Engineer: The target is a beta-lactamase hydrolase-family protein from Pseudomonadota.

Target sequence: MKYSIILMALMTILFTPLTQASGRVPFGHQVIEVQNYSRATEQIAISGMISDGGTQALAATGFKTVIDLRTKNEGTAEEKALVDRAGMMYFNIPTTVAGITREQVAEFTKIIESAPKPVLIHCGSGNRASAMWASYRITQGVEPEAAIEEARKMGLRPPLEEKLREIMLN

Starting minibinder sequence: MLTEEEKFRRVVEAIREVVKKALKGGDAEEMLRKVAQIVKNAKDARELFFDALDLFANHGISQKDALEFLRAYRALQ

Here is the predicted structure of the unmutated complex.
């Protein structure tokens, strides 16, 4: 009985701390290939387009998932191939500045809550990504004006903010 | 060293080049009217650049042209 308790305690100590290190999103100077980069949480970043070499830089800094909010004509097939090659997961929810629908937010919610972290959520400029993040935060119970203010700091622009308010707050 | 005003002017020029390359006739004229609105409303070259990227995304401008536009913008920094 004593040796079983000691062995269990020793096994717990040996297997616990080092495997619990969480990956955090890097600071922007570590991912200069990613445009308009903001750290939304310690594990989620928001940005605009990923330039040449950017998918490899994202993987090297510890990102596990890319959620691409761009449309097909913006190069999603090419990016998927690069993200897959870099060993990250890729998801695409096509959006436009016409507005982020409640259905798109629901799809995003399913992905973000299960995807390996850290996650980059991105579009062309960061505008759609900021709008999606604000919409998601509102569905999670964050006060709407606070969620929108967060998103403005990350690149939400007035025309898309107006659409967000119309869709999410009415 | 470029001033903020000169950077802004060069971003406007780069936008016009993208539109001329990528669009024809009435589509180009409609795009240029929308460009005029974002130029009026943007506070600086950075805002103008990102507002233009959004505009391009909605109007059939390819990622190849958007990356070229990004390279032109980064060269001003």
């Amino acid at each position: 009985m004593k040796y079983s308790i000691i062995l269990m305690a020793l096994m717990t100590i040996l297997f616990t701390p080092l495997t619990q290190a969480s990956g955090r999103v890097p600071f922007g100077h570590q991912v200069i290939e990613v445009q308009n980069y903001s750290r939304a949480t310690e594990q989620i970043a928001i940005s605009g387009m990923i330039s040449d070499g950017g998918t490899q830089a994202l993987a090297a800094t510890g990102f596990k998932t890319v959620i691409d909010l761009r449309t097909k004509n913006e190069g999603t097939a090419e990016e998927k191939a690069l993200v897959d090659r870099a060993g990250m997961m890729y998801f695409n929810i096509p959006t436009t500045v016409a507005g982020i629908t409640r259905e798109q937010v629901a799809e995003f919610t399913k992905i973000i809550e299960s995807a390996p972290k850290p996650v980059l959520i991105h579009c062309g400029s960061g505008n759609r990504a900021s709008a999606m993040w604000a919409s998601y935060r509102i569905t999670q119970g964050v006060e709407p004006e606070a969620a929108i203010e967060e998103a403005r700091k990350m690149g939400l622009r007035p025309p898309l903010e107006e659409k967000l308010r119309e869709i999410m707050l009415n | 060293m470029l001033t903020e005003e000169e950077k802004f002017r060069r971003v406007v020029e780069a936008i016009r080049e993208v539109v001329k390359k990528a669009l024809k006739g009435g589509d180009a004229e409609e795009m240029l009217r929308k460009v005029a609105q974002i130029v009026k409303n943007a506070k600086d070259a950075r805002e103008l650049f990102f507002d233009a990227l959004d505009l391009f995304a909605n109007h059939g401008i390819s990622q190849k042209d958007a990356l070229e536009f990004l390279r032109a913008y980064r060269a001003l920094q």

Analyst: All structures and binding effects here are computed predictions, not experimental measurements.

Engineer: Binder R74, on helix 4, hydrogen-bonds to target S51. Is the R74→Q mutant a better binder than its parent, the starting design?

Analyst: No, it's predicted to be poorer. It has no reliable bound pose, so its contacts are unknown. Glutamine can form hydrogen bonds, but may lack the reach needed here.

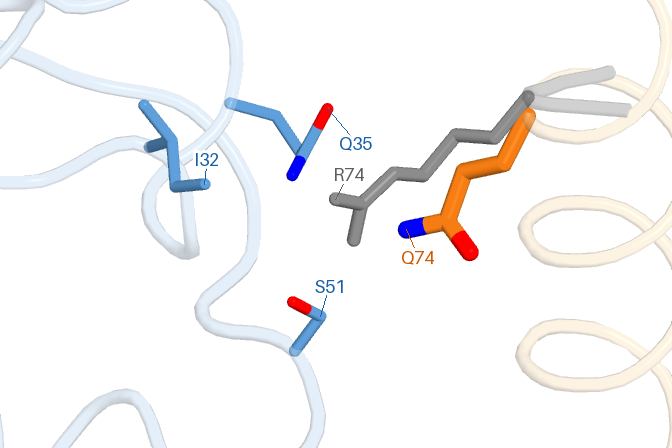
R74→Q overlaid on the parent's pose, with the old side chain gray, the new one orange, and target I32, Q35 and S51 blue. Each close-up shows one of several predicted models, with close polar atoms joined by dashes; the discussion ignores those that don't recur across predictions.

Engineer: On binder helix 3, E47 lies against target R157 and forms a salt bridge with it. Would you expect E47→S to loosen the binder's hold?

Analyst: Yes, the predicted hold loosens. The mutant's placement is uncertain, but a short, neutral serine would give up both the charge pairing and much of the contact surface.

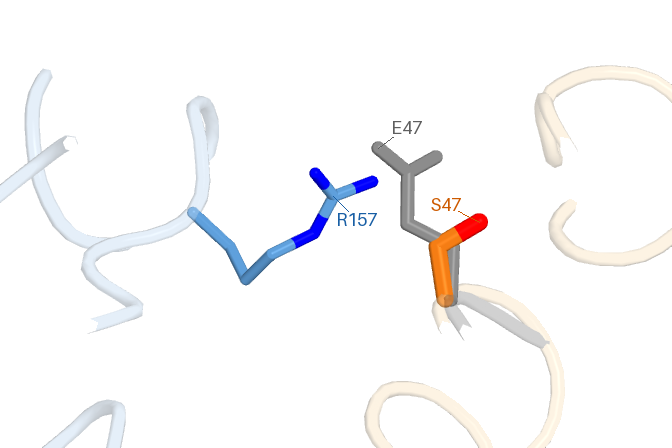
E47→S on the parent's pose, beside target R157.

Engineer: Binder D51, a turn along, also forms a salt bridge with target R157. Can D51→G be regarded as beneficial?

Analyst: No, it is predicted to be detrimental, and no dependable complex emerges. Glycine removes the carboxylate and tends to destabilize helices, so either effect could contribute.

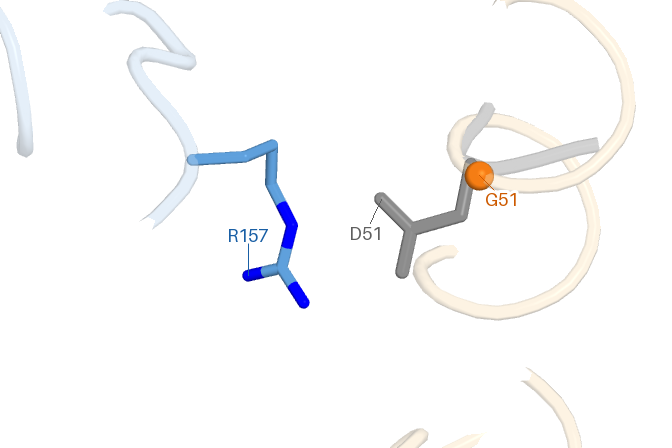
D51→G on the parent's pose, with target R157.

Engineer: Back at binder E47, the other partner of target R157, is E47→R enhancing, neutral or detrimental for affinity?

Analyst: Detrimental, by prediction. The new contacts can't be assigned, but arginine would probably repel target R157. Together with the serine result, this suggests that the negative charge matters.

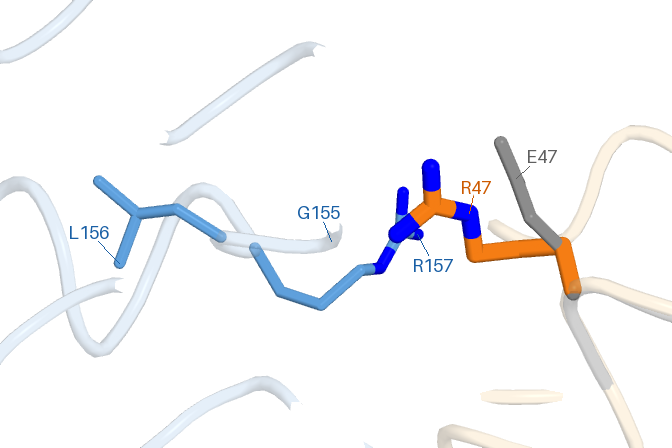
E47→R on the parent's pose, near target G155, L156 and R157.

Engineer: Binder A57, on helix 3, rests against target E74. If the parent acquires A57→V, which way would binding move?

Analyst: Downward, the prediction says, with no clear docking arrangement. Valine's branched side chain may crowd a spot suited to a methyl group, and it favors helices less than alanine does.

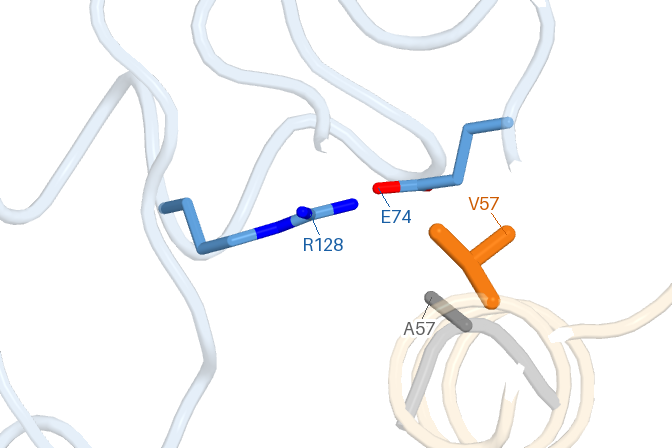
A57→V on the parent's pose, with target E74 and R128.

Engineer: D51→W puts an aromatic ring where the binder's aspartate pairs with target R157. Is binding increased, decreased or unchanged?

Analyst: Predicted binding is decreased, and the pose is unresolved. Tryptophan can stack against arginine, but that possibility apparently doesn't make up for losing the salt bridge.

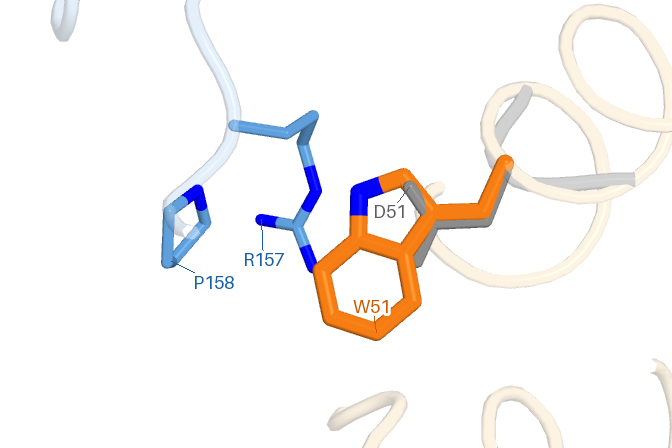
D51→W on the parent's pose, near target R157 and P158.

Engineer: D51→A trades that same partner of target R157 for a methyl group. Does this mutant bind better than the parent?

Analyst: No, it's modelled as a poorer binder, without a trustworthy pose. Alanine is small and suits helices, so the missing carboxylate is the simplest explanation for all three substitutions here.

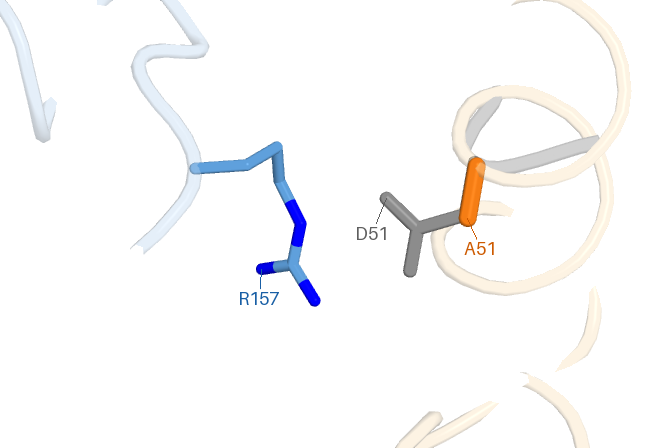
D51→A on the parent's pose, beside target R157.

Engineer: Would you expect R74→I, at the binder arginine that hydrogen-bonds to target S51, to loosen the hold?

Analyst: Yes, the computed hold loosens, and the binder can't be placed reliably. Isoleucine's side chain cannot hydrogen-bond. Since glutamine also falls short, arginine's length or charge probably matters. The starting design remains the parent.

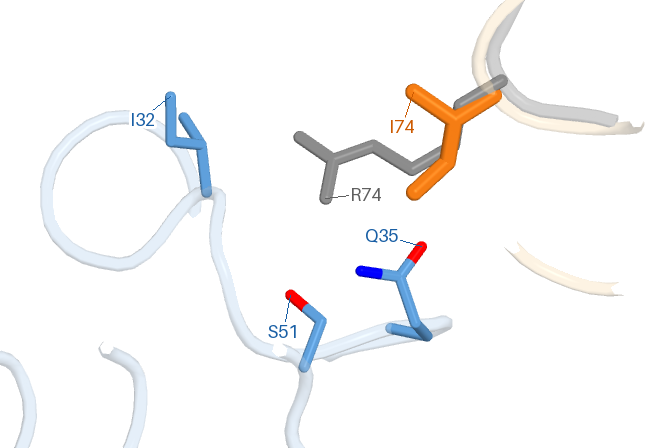
R74→I on the parent's pose, with target I32, Q35 and S51.

Engineer: Binder F50, on helix 3, touches target Q35, N36 and S125. Is F50→N beneficial for engaging the target?

Analyst: Yes, it is predicted to be beneficial, and this mutant becomes the parent. N50 hydrogen-bonds to target N36 and still touches S125. Elsewhere, binder F49 meets target Q35, binder A66 meets target M49, and binder R74 hydrogen-bonds to the backbone of target I32. A small amide plausibly suits these polar loops better than a phenyl ring.

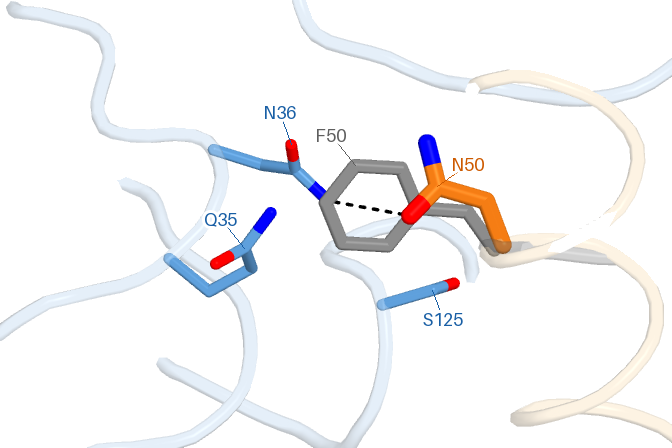
F50→N among target Q35, N36 and S125.

Engineer: Binder Q63, on helix 4, hydrogen-bonds to target R70 and contacts target E74 and G75. How would you classify the effect of Q63→G on affinity?

Analyst: Strongly enhancing in the prediction, so it joins F50→N in the parent. G63 makes a backbone-to-backbone hydrogen bond with target N73, and the backbone of binder G60, in the adjoining loop, also bonds to N73. Binder R74 now leans on target Q35 and S51, while binder F49 leaves Q35. Removing the side chain likely lets the two backbones approach, outweighing glutamine's lost contacts.

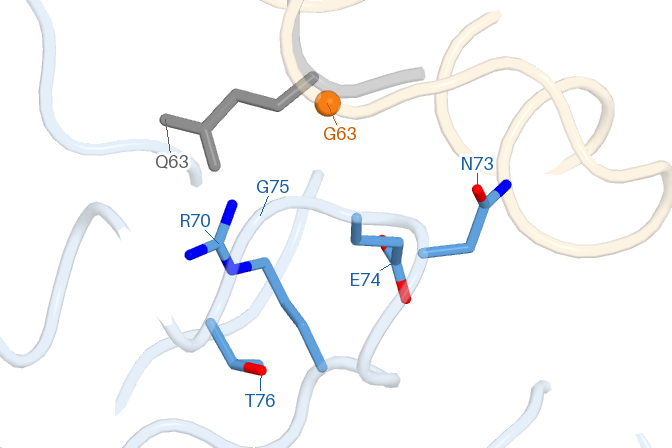
Q63→G with target R70, N73, E74, G75 and T76.

Engineer: Binder A57 still touches target E74. If this new parent acquires A57→V, where would binding go?

Analyst: Sharply downward, as modelled, again with no settled pose. The two retained substitutions apparently do nothing to accommodate a branched side chain here.

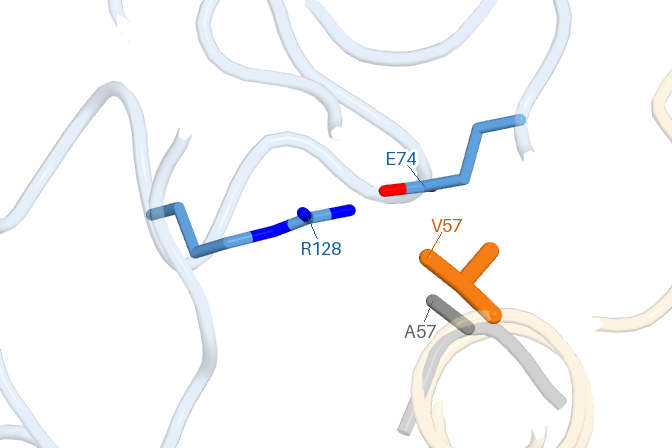
A57→V on the updated parent's pose, near target E74 and R128.

Engineer: Binder A66, on helix 4, contacts target M49. Does A66→L leave binding increased, decreased or unchanged?

Analyst: Greatly decreased, by prediction, with no credible bound arrangement. Leucine beside methionine looks chemically reasonable, and the available contacts don't explain the loss.

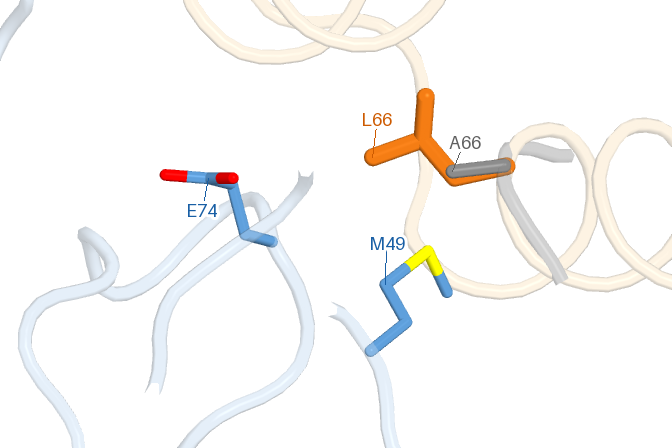
A66→L on the parent's pose, with target M49 and E74.

Engineer: Binder D54, on helix 3, sits against target V97 and N127 and hydrogen-bonds to target S125 and N127. Is the D54→G mutant a better binder than the parent?

Analyst: No, it's predicted to be far poorer, and its position on the target is unclear. Glycine removes the group accepting those hydrogen bonds and may also weaken the helix.

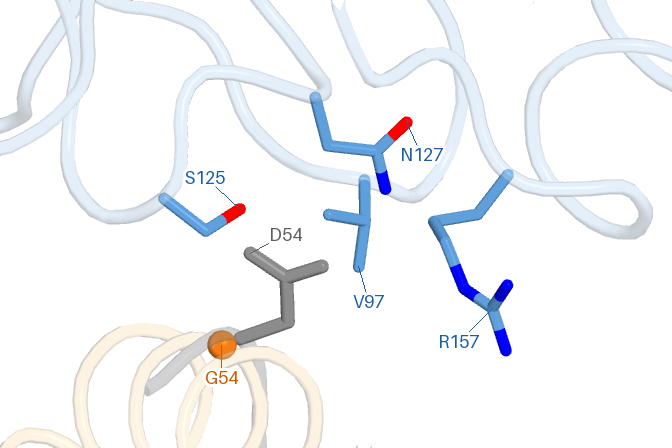
D54→G on the parent's pose, among target V97, S125, N127 and R157.

Engineer: Binder L70, on helix 4, nestles against target Q35, M49 and S51. Would you expect L70→Q to loosen the hold?

Analyst: Yes, the predicted hold loosens greatly, so the parent keeps leucine. Q70 touches the same residues and adds hydrogen bonds to target Q35 and S51. Binder F49 regains target Q35, and the backbone of binder I61 bonds to target N73, but binder A66 loses target M49 and binder R74 loses target Q35. The new bonds may not repay the cost of taking an amide out of water and giving up leucine's nonpolar packing.

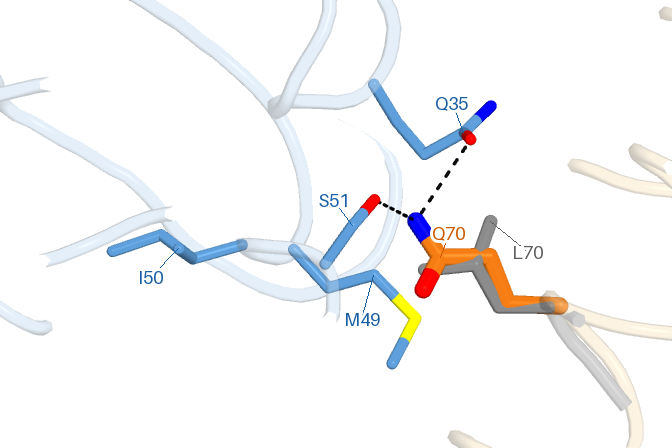
L70→Q with target Q35, M49, I50 and S51.

Engineer: Can A66→Q, at the binder alanine touching target M49, be regarded as beneficial?

Analyst: Yes, it is computed to be beneficial and is carried forward. Q66 still contacts target M49, while binder R74 loses its contact with target Q35, so the contacts don't explain the gain. Size alone can't account for leucine's result. Perhaps glutamine can lie along the methionine while leaving its polar tip in water.

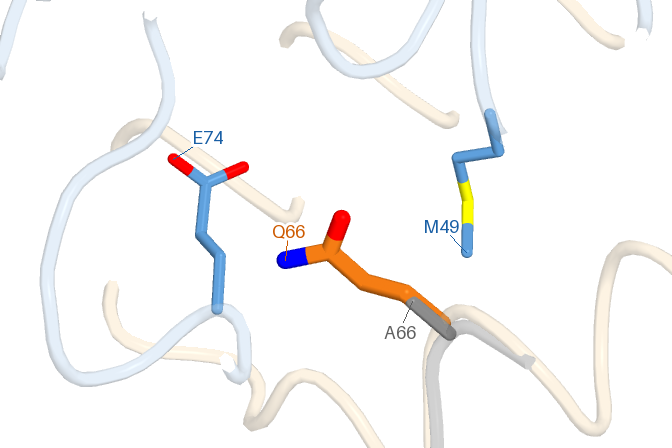
A66→Q beside target M49 and E74.

Engineer: Which design is best overall?

Analyst: F50→N + Q63→G + A66→Q, which is predicted to bind far better than the start and has a confidently modelled interface.

Its sequence: MLTEEEKFRRVVEAIREVVKKALKGGDAEEMLRKVAQIVKNAKDARELFNDALDLFANHGISGKDQLEFLRAYRALQ

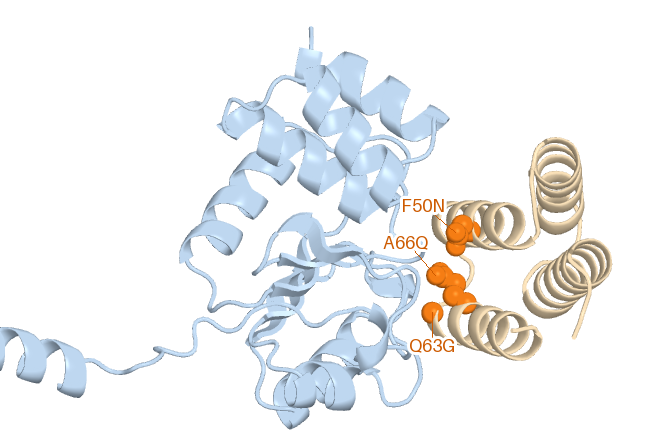
The whole final complex, with the target pale blue, the binder pale orange, and the side chains that differ from the start as orange spheres.

Engineer: What does this target want from a binder?

Analyst: On binder helix 3, the predictions favor acidic residues at 47 and 51 for target R157, aspartate at 54 for target S125 and N127, a small amide at 50 for target N36, and alanine at 57 against target E74.

On helix 4, they favor glycine at 63, whose backbone meets target N73, and glutamine at 66 and nonpolar leucine at 70, both against target M49. At 74 they favor a long arginine reaching target I32 and S51.

Binder R46, L53, N58, L67 and R71 also contact the target in the model, but no substitution tests their importance.

The predictions argue against removing the acids at 47, 51 or 54, shortening binder R74, or placing valine at 57, leucine at 66 or glutamine at 70, even though that glutamine adds hydrogen bonds.